Scientist: The target is a DUF2282 domain-containing protein from Pseudomonadota: MKSFSAGAFAIIGCFLTMAASTQVNAGDCIKNQDGNVVCGKGQCATDQYGKVLCAKEGGGAMRDQHGDVKCGVGYCATDDLGQLKCSAKAGGGAATDSNGKVKCLGGCQNARQQLCEAAR
The starting design is a 70-residue minibinder: SNEEEIQRFLEILKQQGFSEEVLKNPQEIKEFLEVLEEYRQGKSKQPEEQARQGFPSYRILKAYHEFLEQ

Structure prediction before any mutation:
Amino acid sequence: MKSFSAGAFAIIGCFLTMAASTQVNAGDCIKNQDGNVVCGKGQCATDQYGKVLCAKEGGGAMRDQHGDVKCGVGYCATDDLGQLKCSAKAGGGAATDSNGKVKCLGGCQNARQQLCEAAR
Amino acid sequence: SNEEEIQRFLEILKQQGFSEEVLKNPQEIKEFLEVLEEYRQGKSKQPEEQARQGFPSYRILKAYHEFLEQ
Repeated sequence: MKSFSAGAFAIIGCFLTMAASTQVNAGDCIKNQDGNVVCGKGQCATDQYGKVLCAKEGGGAMRDQHGDVKCGVGYCATDDLGQLKCSAKAGGGAATDSNGKVKCLGGCQNARQQLCEAAR
Repeated sequence: SNEEEIQRFLEILKQQGFSEEVLKNPQEIKEFLEVLEEYRQGKSKQPEEQARQGFPSYRILKAYHEFLEQ
């Protein structure tokens, strides 16, 4: 009759394989100063010396006003004083309003270098 | 404010997979939607520019785009 079973089997197998292997490994990838692609579980940013640092999964990374990368549990934005504020929850958003204040989903907290990881 | 619009945006964020802990404060949802509207009106940097600088908000920008379509 129809080859419906074969089509469904191939689609299901492909999705399971991709889901099992790709969702865990990388949230962002960028090229380092040596020309190699490096990746992190969360967002990545490059400091003033060319070193790539990345947040944990669901977190943001941004270069601060001094050229240092800071990271958040969630995503980050810069306020009007140059301070990086980030959501306190993984996957939470941040954005800067027209008055220069950062608004977050999941609460705001300062970005911290300790939340960063070396890129791989 | 538009409580109905806030609830509609919240529902879209839930459909995009945001956790309840991220979405539990309705005042944060309201204020965040207001910031996104300010970006759309040209009162501050565009959300796409901010996402490119930090790539922090793709899922939120997708949710806002869907919100505007409804």
Where do they meet?

Colleague: Mainly where the binder's second helix lies against the target's strands and glycine-rich loops, from Lys89 to Gly107. Every structure and change in binding here is computed, not measured. We compare each variant with the template, the best design so far.

Scientist: Take Ile29Ala. Ile29, in helix 2, grazes target Leu105. Is the variant predicted to bind more strongly than the template, or more weakly?

Colleague: Neither; it binds equivalently. Alanine still grazes Leu105, so the larger side chain probably adds little. The template stays.

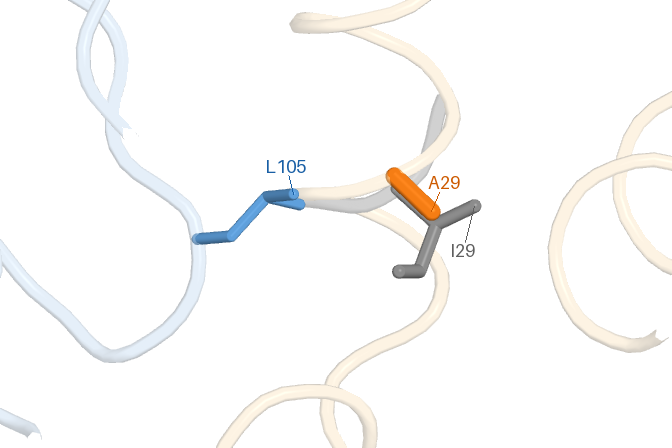
Ile29Ala beside target Leu105, with the old side chain gray, the new one orange and target residues blue. These views use one predicted model apiece and draw its polar contacts as dashes; some don't hold up in repeat predictions, and the text doesn't count them.

Scientist: Loop residue Phe55 brushes target Gln43 and Tyr75. Phe55Gln: keep or toss, on predicted binding?

Colleague: Either; binding is about the same, so we retain phenylalanine. The pose shifts and glutamine hydrogen-bonds to the target's Gly27 backbone, apparently an even trade.

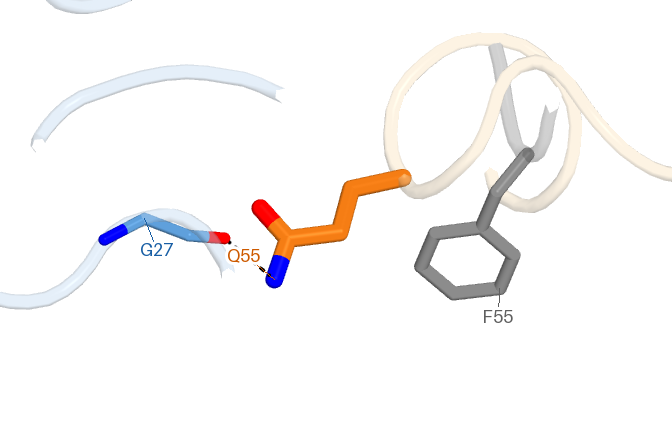
Phe55Gln near target Gly27, with the old binder overlaid on the new pose.

Scientist: Val35, in helix 2, packs against target Ala95, Asp97 and Lys103. How does Val35Phe stack up in the predictions?

Colleague: Far behind. The binder shifts, and the ring rests on target Ala95 and Thr96, giving up Asp97 and Lys103. It is probably too bulky for valine's niche.

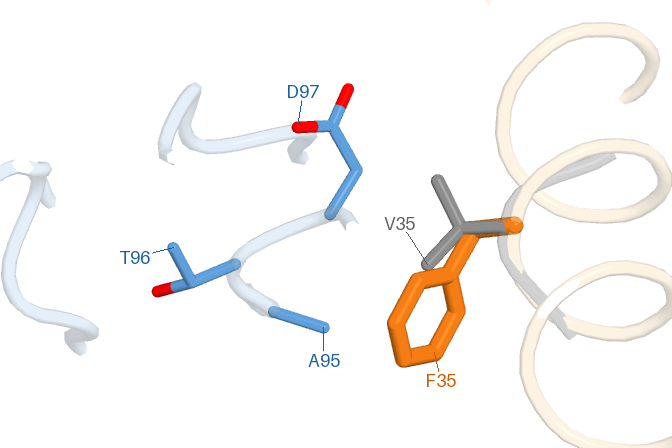
Val35Phe with target Ala95, Thr96 and Asp97, the old binder overlaid on the new pose.

Scientist: Consider Leu13Tyr, Glu28Ala and Tyr39Lys together. Leu13, in helix 1, skims target Leu105. In helix 2, Glu28 hydrogen-bonds to the backbone of target Gly106 and Gly107, while Tyr39 bonds to target Thr96's backbone and packs against Ala95. Stronger or weaker, as modelled?

Colleague: Much weaker, in a different pose. Tyr13 bonds to target Gly91's backbone, but Ala28 only grazes Leu105 and Lys39 keeps just the Ala95 contact. The lost hydrogen bonds may matter, though no single replacement can be blamed.

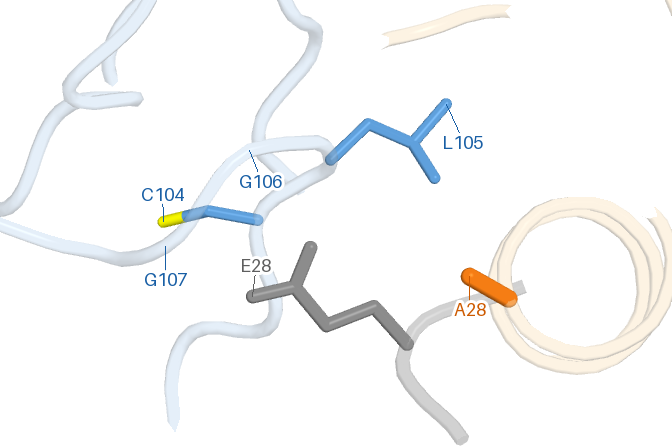
Glu28Ala beside target Cys104 through Gly107.

Scientist: Glu21Ile and Pro56Leu, both in loops, come with Glu28Ser. Glu21 forms a salt bridge with target Lys89, Pro56 rests on target Gln43 and Tyr75, and Glu28 holds the two glycines. Keep or toss?

Colleague: Toss; predicted binding worsens. Ile21 touches Lys89 without pairing charges, Ser28 bonds only to Gly106, and Leu56 loosens proline's contacts. The pose shifts, and binder Glu31 loses its salt bridge to target Lys103. These losses plausibly add up.

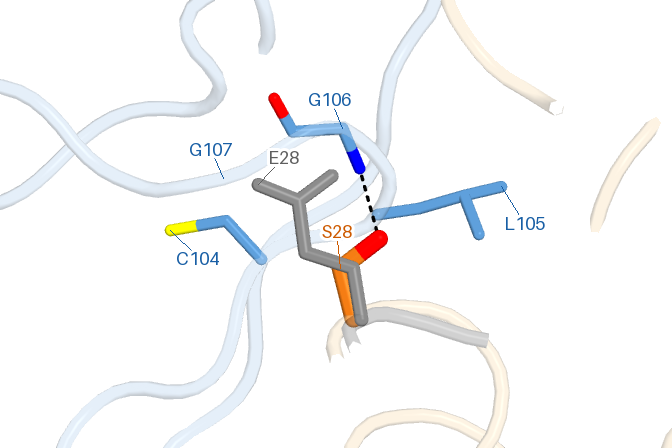
Glu28Ser beside target Cys104 through Gly107, with the old binder overlaid on the new pose.

Scientist: How does Tyr39Arg compare in predicted binding, given tyrosine's contacts with target Ala95 and Thr96?

Colleague: Roughly level, so tyrosine stays. In a shifted pose, arginine loses the Thr96 bond but still packs against Ala95. Its long side chain may provide enough contact to do without that bond.

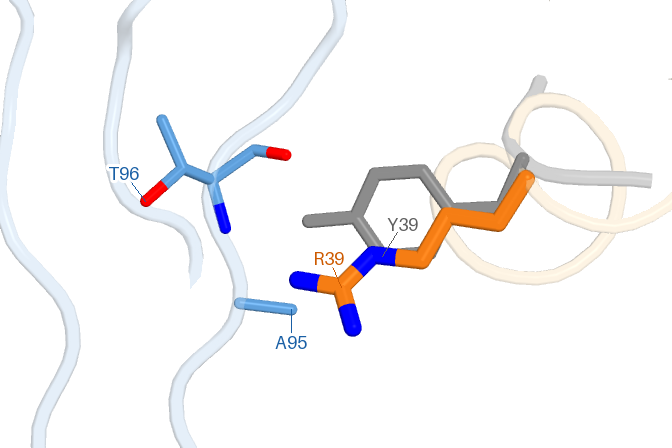
Tyr39Arg beside target Ala95 and Thr96.

Scientist: Phe32, in helix 2, nestles against target Gly93 through Ala95 and Lys103 through Leu105. Is Phe32Trp expected to be stronger or weaker?

Colleague: Neither, and we don't adopt it. Tryptophan keeps those contacts and adds backbone hydrogen bonds with Lys103 and Cys104. However, the pose shifts and binder Val35 leaves target Ala95, perhaps cancelling the gain.

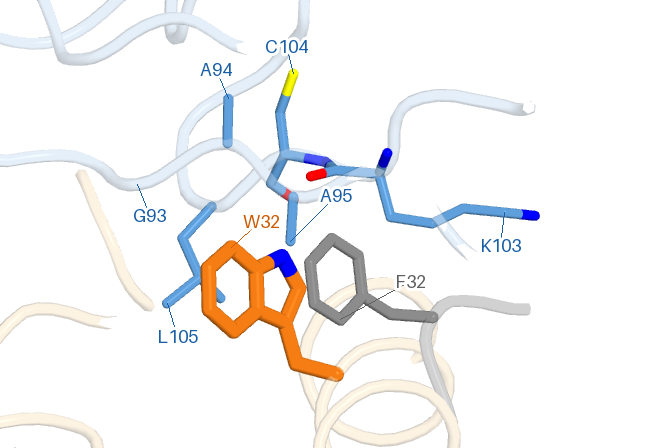
Phe32Trp among target Gly93 through Ala95 and Lys103 through Leu105.

Scientist: Gln53, in helix 3, has no steady contact with the target. Gln53Arg: keep or toss?

Colleague: Keep; predicted binding improves, and this becomes the template. Arginine packs against target Gln43 and Met62 and hydrogen-bonds to the backbone of Cys44 and Ala61, while its own backbone bonds to Gln43. As the pose shifts, binder Gly54 and Phe55 engage target Ala94 and Ala95. Arginine's reach and multiple hydrogen-bond donors likely create a second anchor.

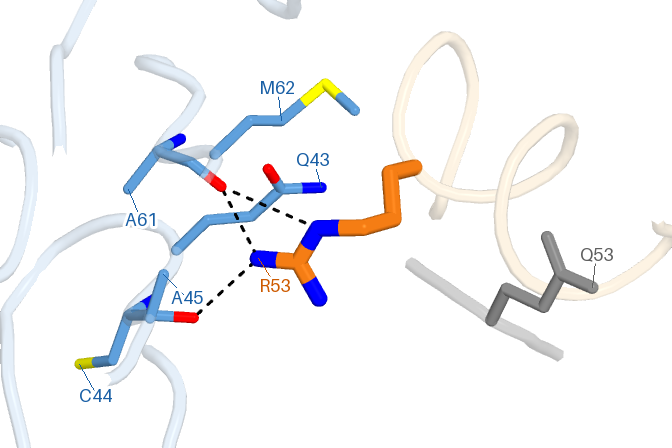
Gln53Arg with target Gln43, Cys44, Ala45, Ala61 and Met62, the old binder overlaid on the new pose.

Scientist: Now Glu28Pro, Tyr58Ile and Arg59Gln. Glu28 bonds to the target's glycine pair. In helix 4, Tyr58 has no stable contact and Arg59 skims target Gly91. Where do the predictions place this variant?

Colleague: Far behind the template. Pro28 merely brushes target Cys104, and neither Ile58 nor Gln59 holds a contact. The pose shifts, and binder Val22 loses its backbone bond to target Gly106. Proline cannot replace glutamate's bonds and may distort the helix, although the other replacements could contribute.

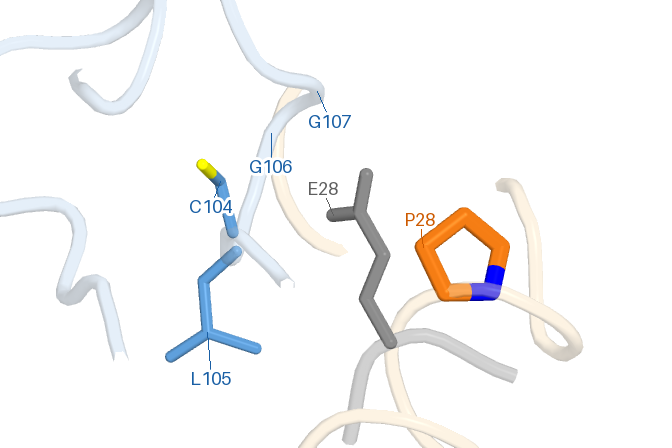
Glu28Pro beside target Cys104 through Gly107.

Scientist: What about Asn2Ser, Gln46Ile and Tyr58Pro? Asn2, at the chain's start, and Tyr58 lack steady contacts. Loop residue Gln46 currently hydrogen-bonds to target Thr96 and the Thr78 backbone. Stronger or weaker?

Colleague: Stronger in the predictions, so all three enter the template. None of the new residues holds a target contact, which suggests an indirect effect we can't assign to any one. In the shifted pose, binder Arg53 gains a salt bridge with target Asp28, Tyr39 packs against target Thr96, and Ser57 against target Tyr75. The backbone bonds from binder Arg53 and Gly54 disappear.

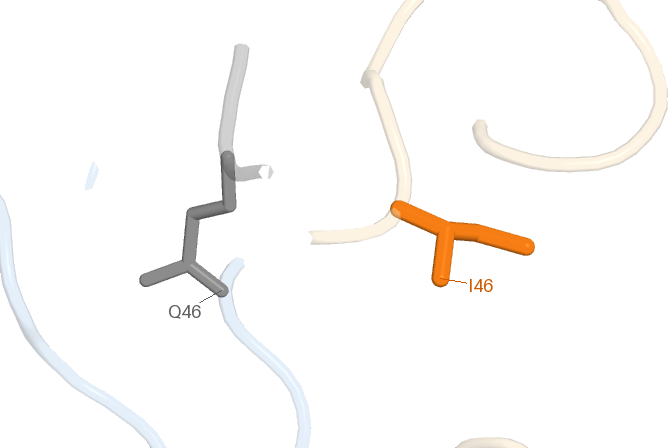
Gln46Ile, with the old binder overlaid on the new pose and no target residue close enough to draw.

Scientist: Phe18Trp, Val35Phe and Tyr39Ala come together. Loop residue Phe18 grazes target Gly91, Val35 sits against target Ala95, Asp97 and Lys103, and Tyr39 holds target Thr96. Keep or toss?

Colleague: Toss; predicted binding is far worse. No reliable pose emerges, so the new contacts are unknown. Val35Phe does badly alone, making it a reasonable suspect.

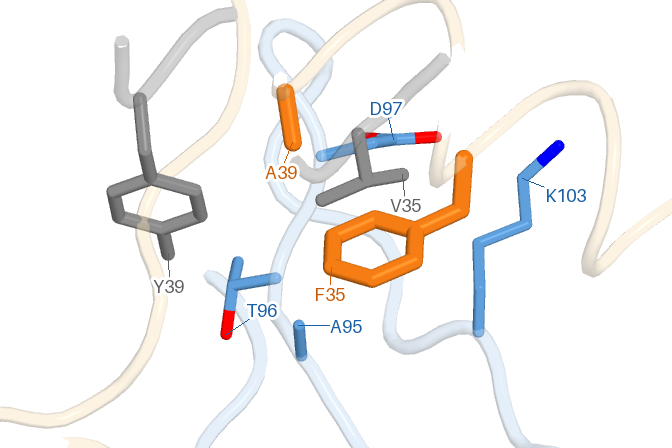
Val35Phe and Tyr39Ala with target Ala95, Thr96, Asp97 and Lys103.

Scientist: Glu28Leu by itself replaces the side chain that bonds to target Gly106 and Gly107. How does it stack up?

Colleague: Behind, in predicted binding. Leucine only skims the glycines and target Cys104. Binder Val22's bond to Gly106 and Glu31's salt bridge to target Lys103 also go. A hydrocarbon side chain likely leaves that loop's polar backbone without a partner.

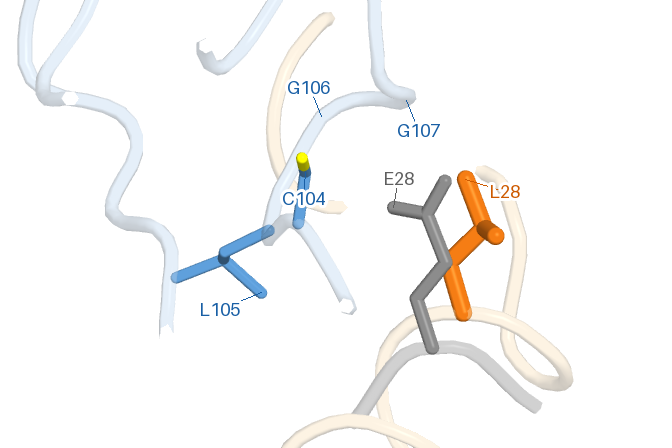
Glu28Leu beside target Cys104 through Gly107.

Scientist: Take Leu13Met, Glu28Gln and Arg53Asn. Leu13 grazes target Leu105, Glu28 holds the glycines, and Arg53 engages target Asp28, Gln43, Cys44 and Ala61. Is the prediction stronger or weaker?

Colleague: Weaker. Met13 packs against Leu105 and Gln28 bonds to both glycines, but binder Val22's backbone bond is lost. Asn53 keeps only a hydrogen bond to target Asp28. Losing arginine's charge and reach may contribute, though this variant doesn't isolate it.

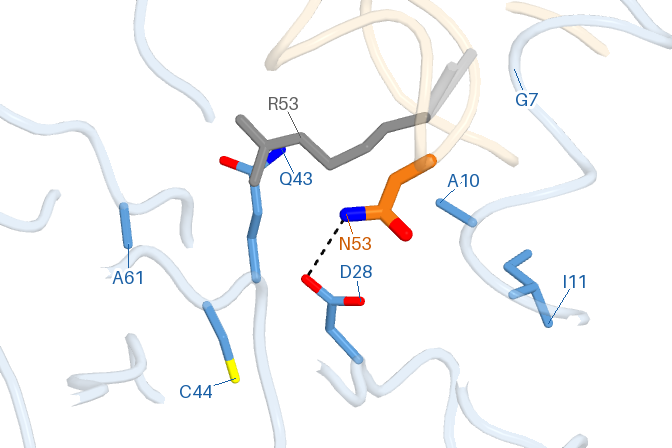
Arg53Asn with target Gly7, Ala10, Ile11, Asp28, Gln43, Cys44 and Ala61.

Scientist: Tyr39 packs against target Thr96 and bonds to its backbone. Tyr39Trp: keep or toss?

Colleague: Toss; modelled binding worsens. Tryptophan finds no lasting contact. Since flexible arginine stays in touch and is tolerated on an earlier template, the trouble may be the rigid double ring's fit more than the missing hydroxyl.

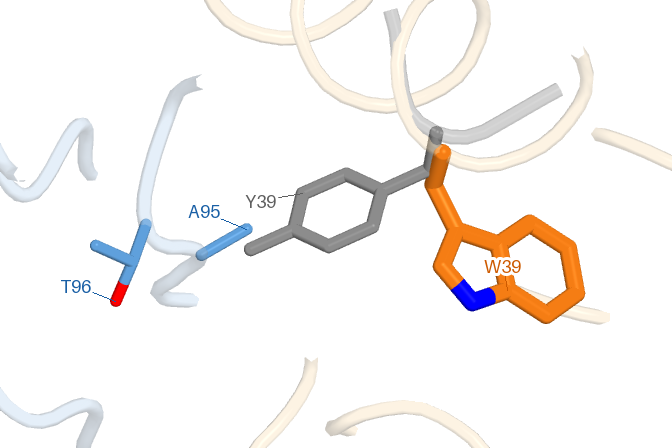
Tyr39Trp beside target Ala95 and Thr96.

Scientist: Ile60, in helix 4, lightly touches target Gly93 and Leu105. How does Ile60Leu compare in predicted binding?

Colleague: Roughly level, so isoleucine stays. Leucine makes the same faint contacts, and its different branching probably matters little at the interface's edge.

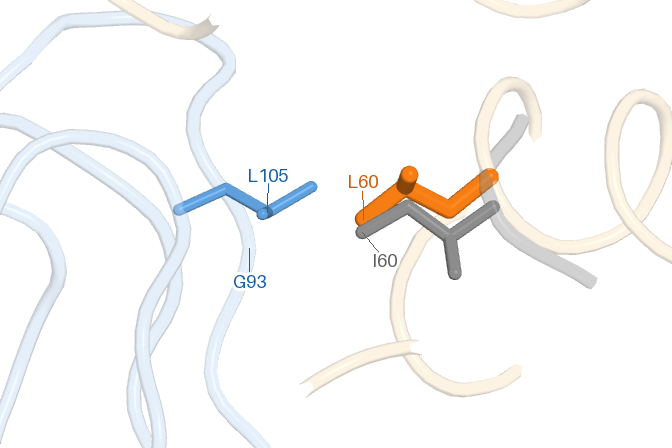
Ile60Leu near target Gly93 and Leu105.

Scientist: Consider Glu28Ser, Val35Trp and Pro56Tyr. Glu28 holds the target's glycines, Val35 meets target Ala95, Asp97 and Lys103, and Pro56 now brushes target Tyr75, Ala94 and Ala95. Stronger or weaker?

Colleague: Predicted to be much weaker. Ser28 bonds only to Gly106, and Tyr56 just grazes target Gln43 and Tyr75. Trp35 gains a bond to target Thr96's backbone but leaves Lys103. With the pose shifted, binder Val22 and Tyr39 lose their hydrogen bonds and Glu31 its salt bridge. Crowding at position 35 would fit the Val35Phe result, but may not be the only cause.

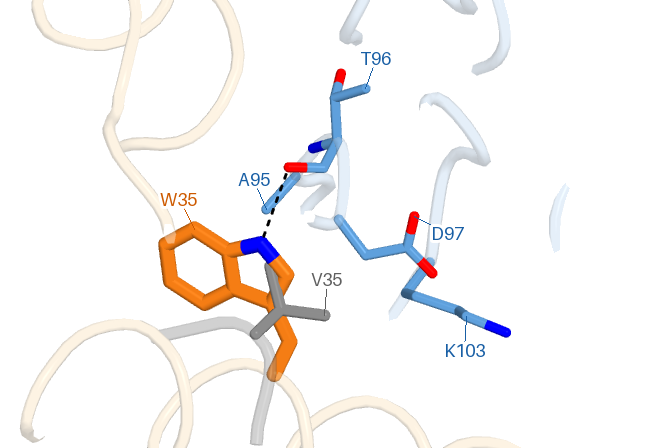
Val35Trp with target Ala95, Thr96, Asp97 and Lys103.

Scientist: Glu28Gln alone puts an amide in place of the carboxylate that bonds to target Gly106 and Gly107. Keep or toss?

Colleague: Toss; predicted binding worsens. Glutamine bonds only to Gly106, and binder Val22 again loses its backbone bond. Shape alone seems insufficient: a charged carboxylate likely accepts hydrogen bonds from backbone NH groups better.

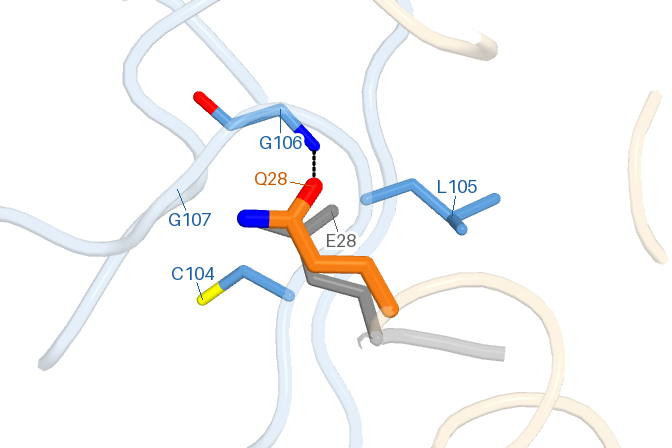
Glu28Gln beside target Cys104 through Gly107.

Scientist: Which design is best overall?

Colleague: The one carrying Asn2Ser, Gln46Ile, Gln53Arg and Tyr58Pro. It is predicted to bind far better than the start, with a confidently modelled interface. Its sequence is: SSEEEIQRFLEILKQQGFSEEVLKNPQEIKEFLEVLEEYRQGKSKIPEEQARRGFPSPRILKAYHEFLEQ

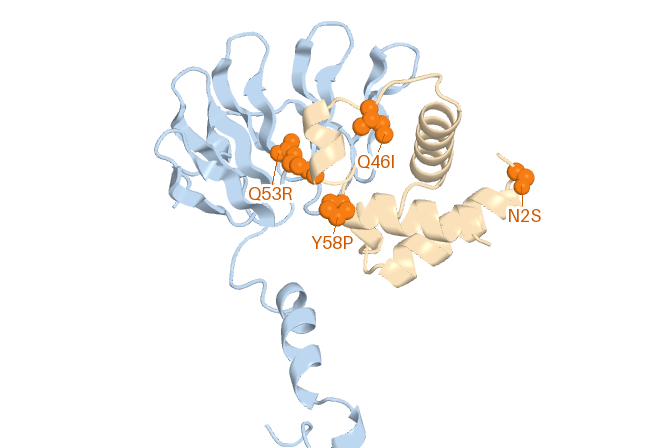
The final complex, with the target pale blue, the binder pale orange and the changed side chains as orange spheres.

Scientist: So what does this target want from a binder?

Colleague: The predictions favor an aromatic ring at binder position 32, either phenylalanine or tryptophan, and compact valine at 35, both lying against the target's strands. They favor glutamate at 28, facing the backbone of target Gly106 and Gly107 alongside binder Val22. At 53 they favor arginine, which reaches target Asp28 and the backbone of Cys44 and Ala61. Tyrosine suits 39, with arginine tolerated. Binder Glu21 and Glu31 pair with target Lys89 and Lys103, and Glu38 bonds to target Ser98, though none is tested alone. Positions 29, 55 and 60 accept the replacements tried.

Avoid bulky rings at 35, tryptophan at 39, and giving up the carboxylate at 28, even for glutamine.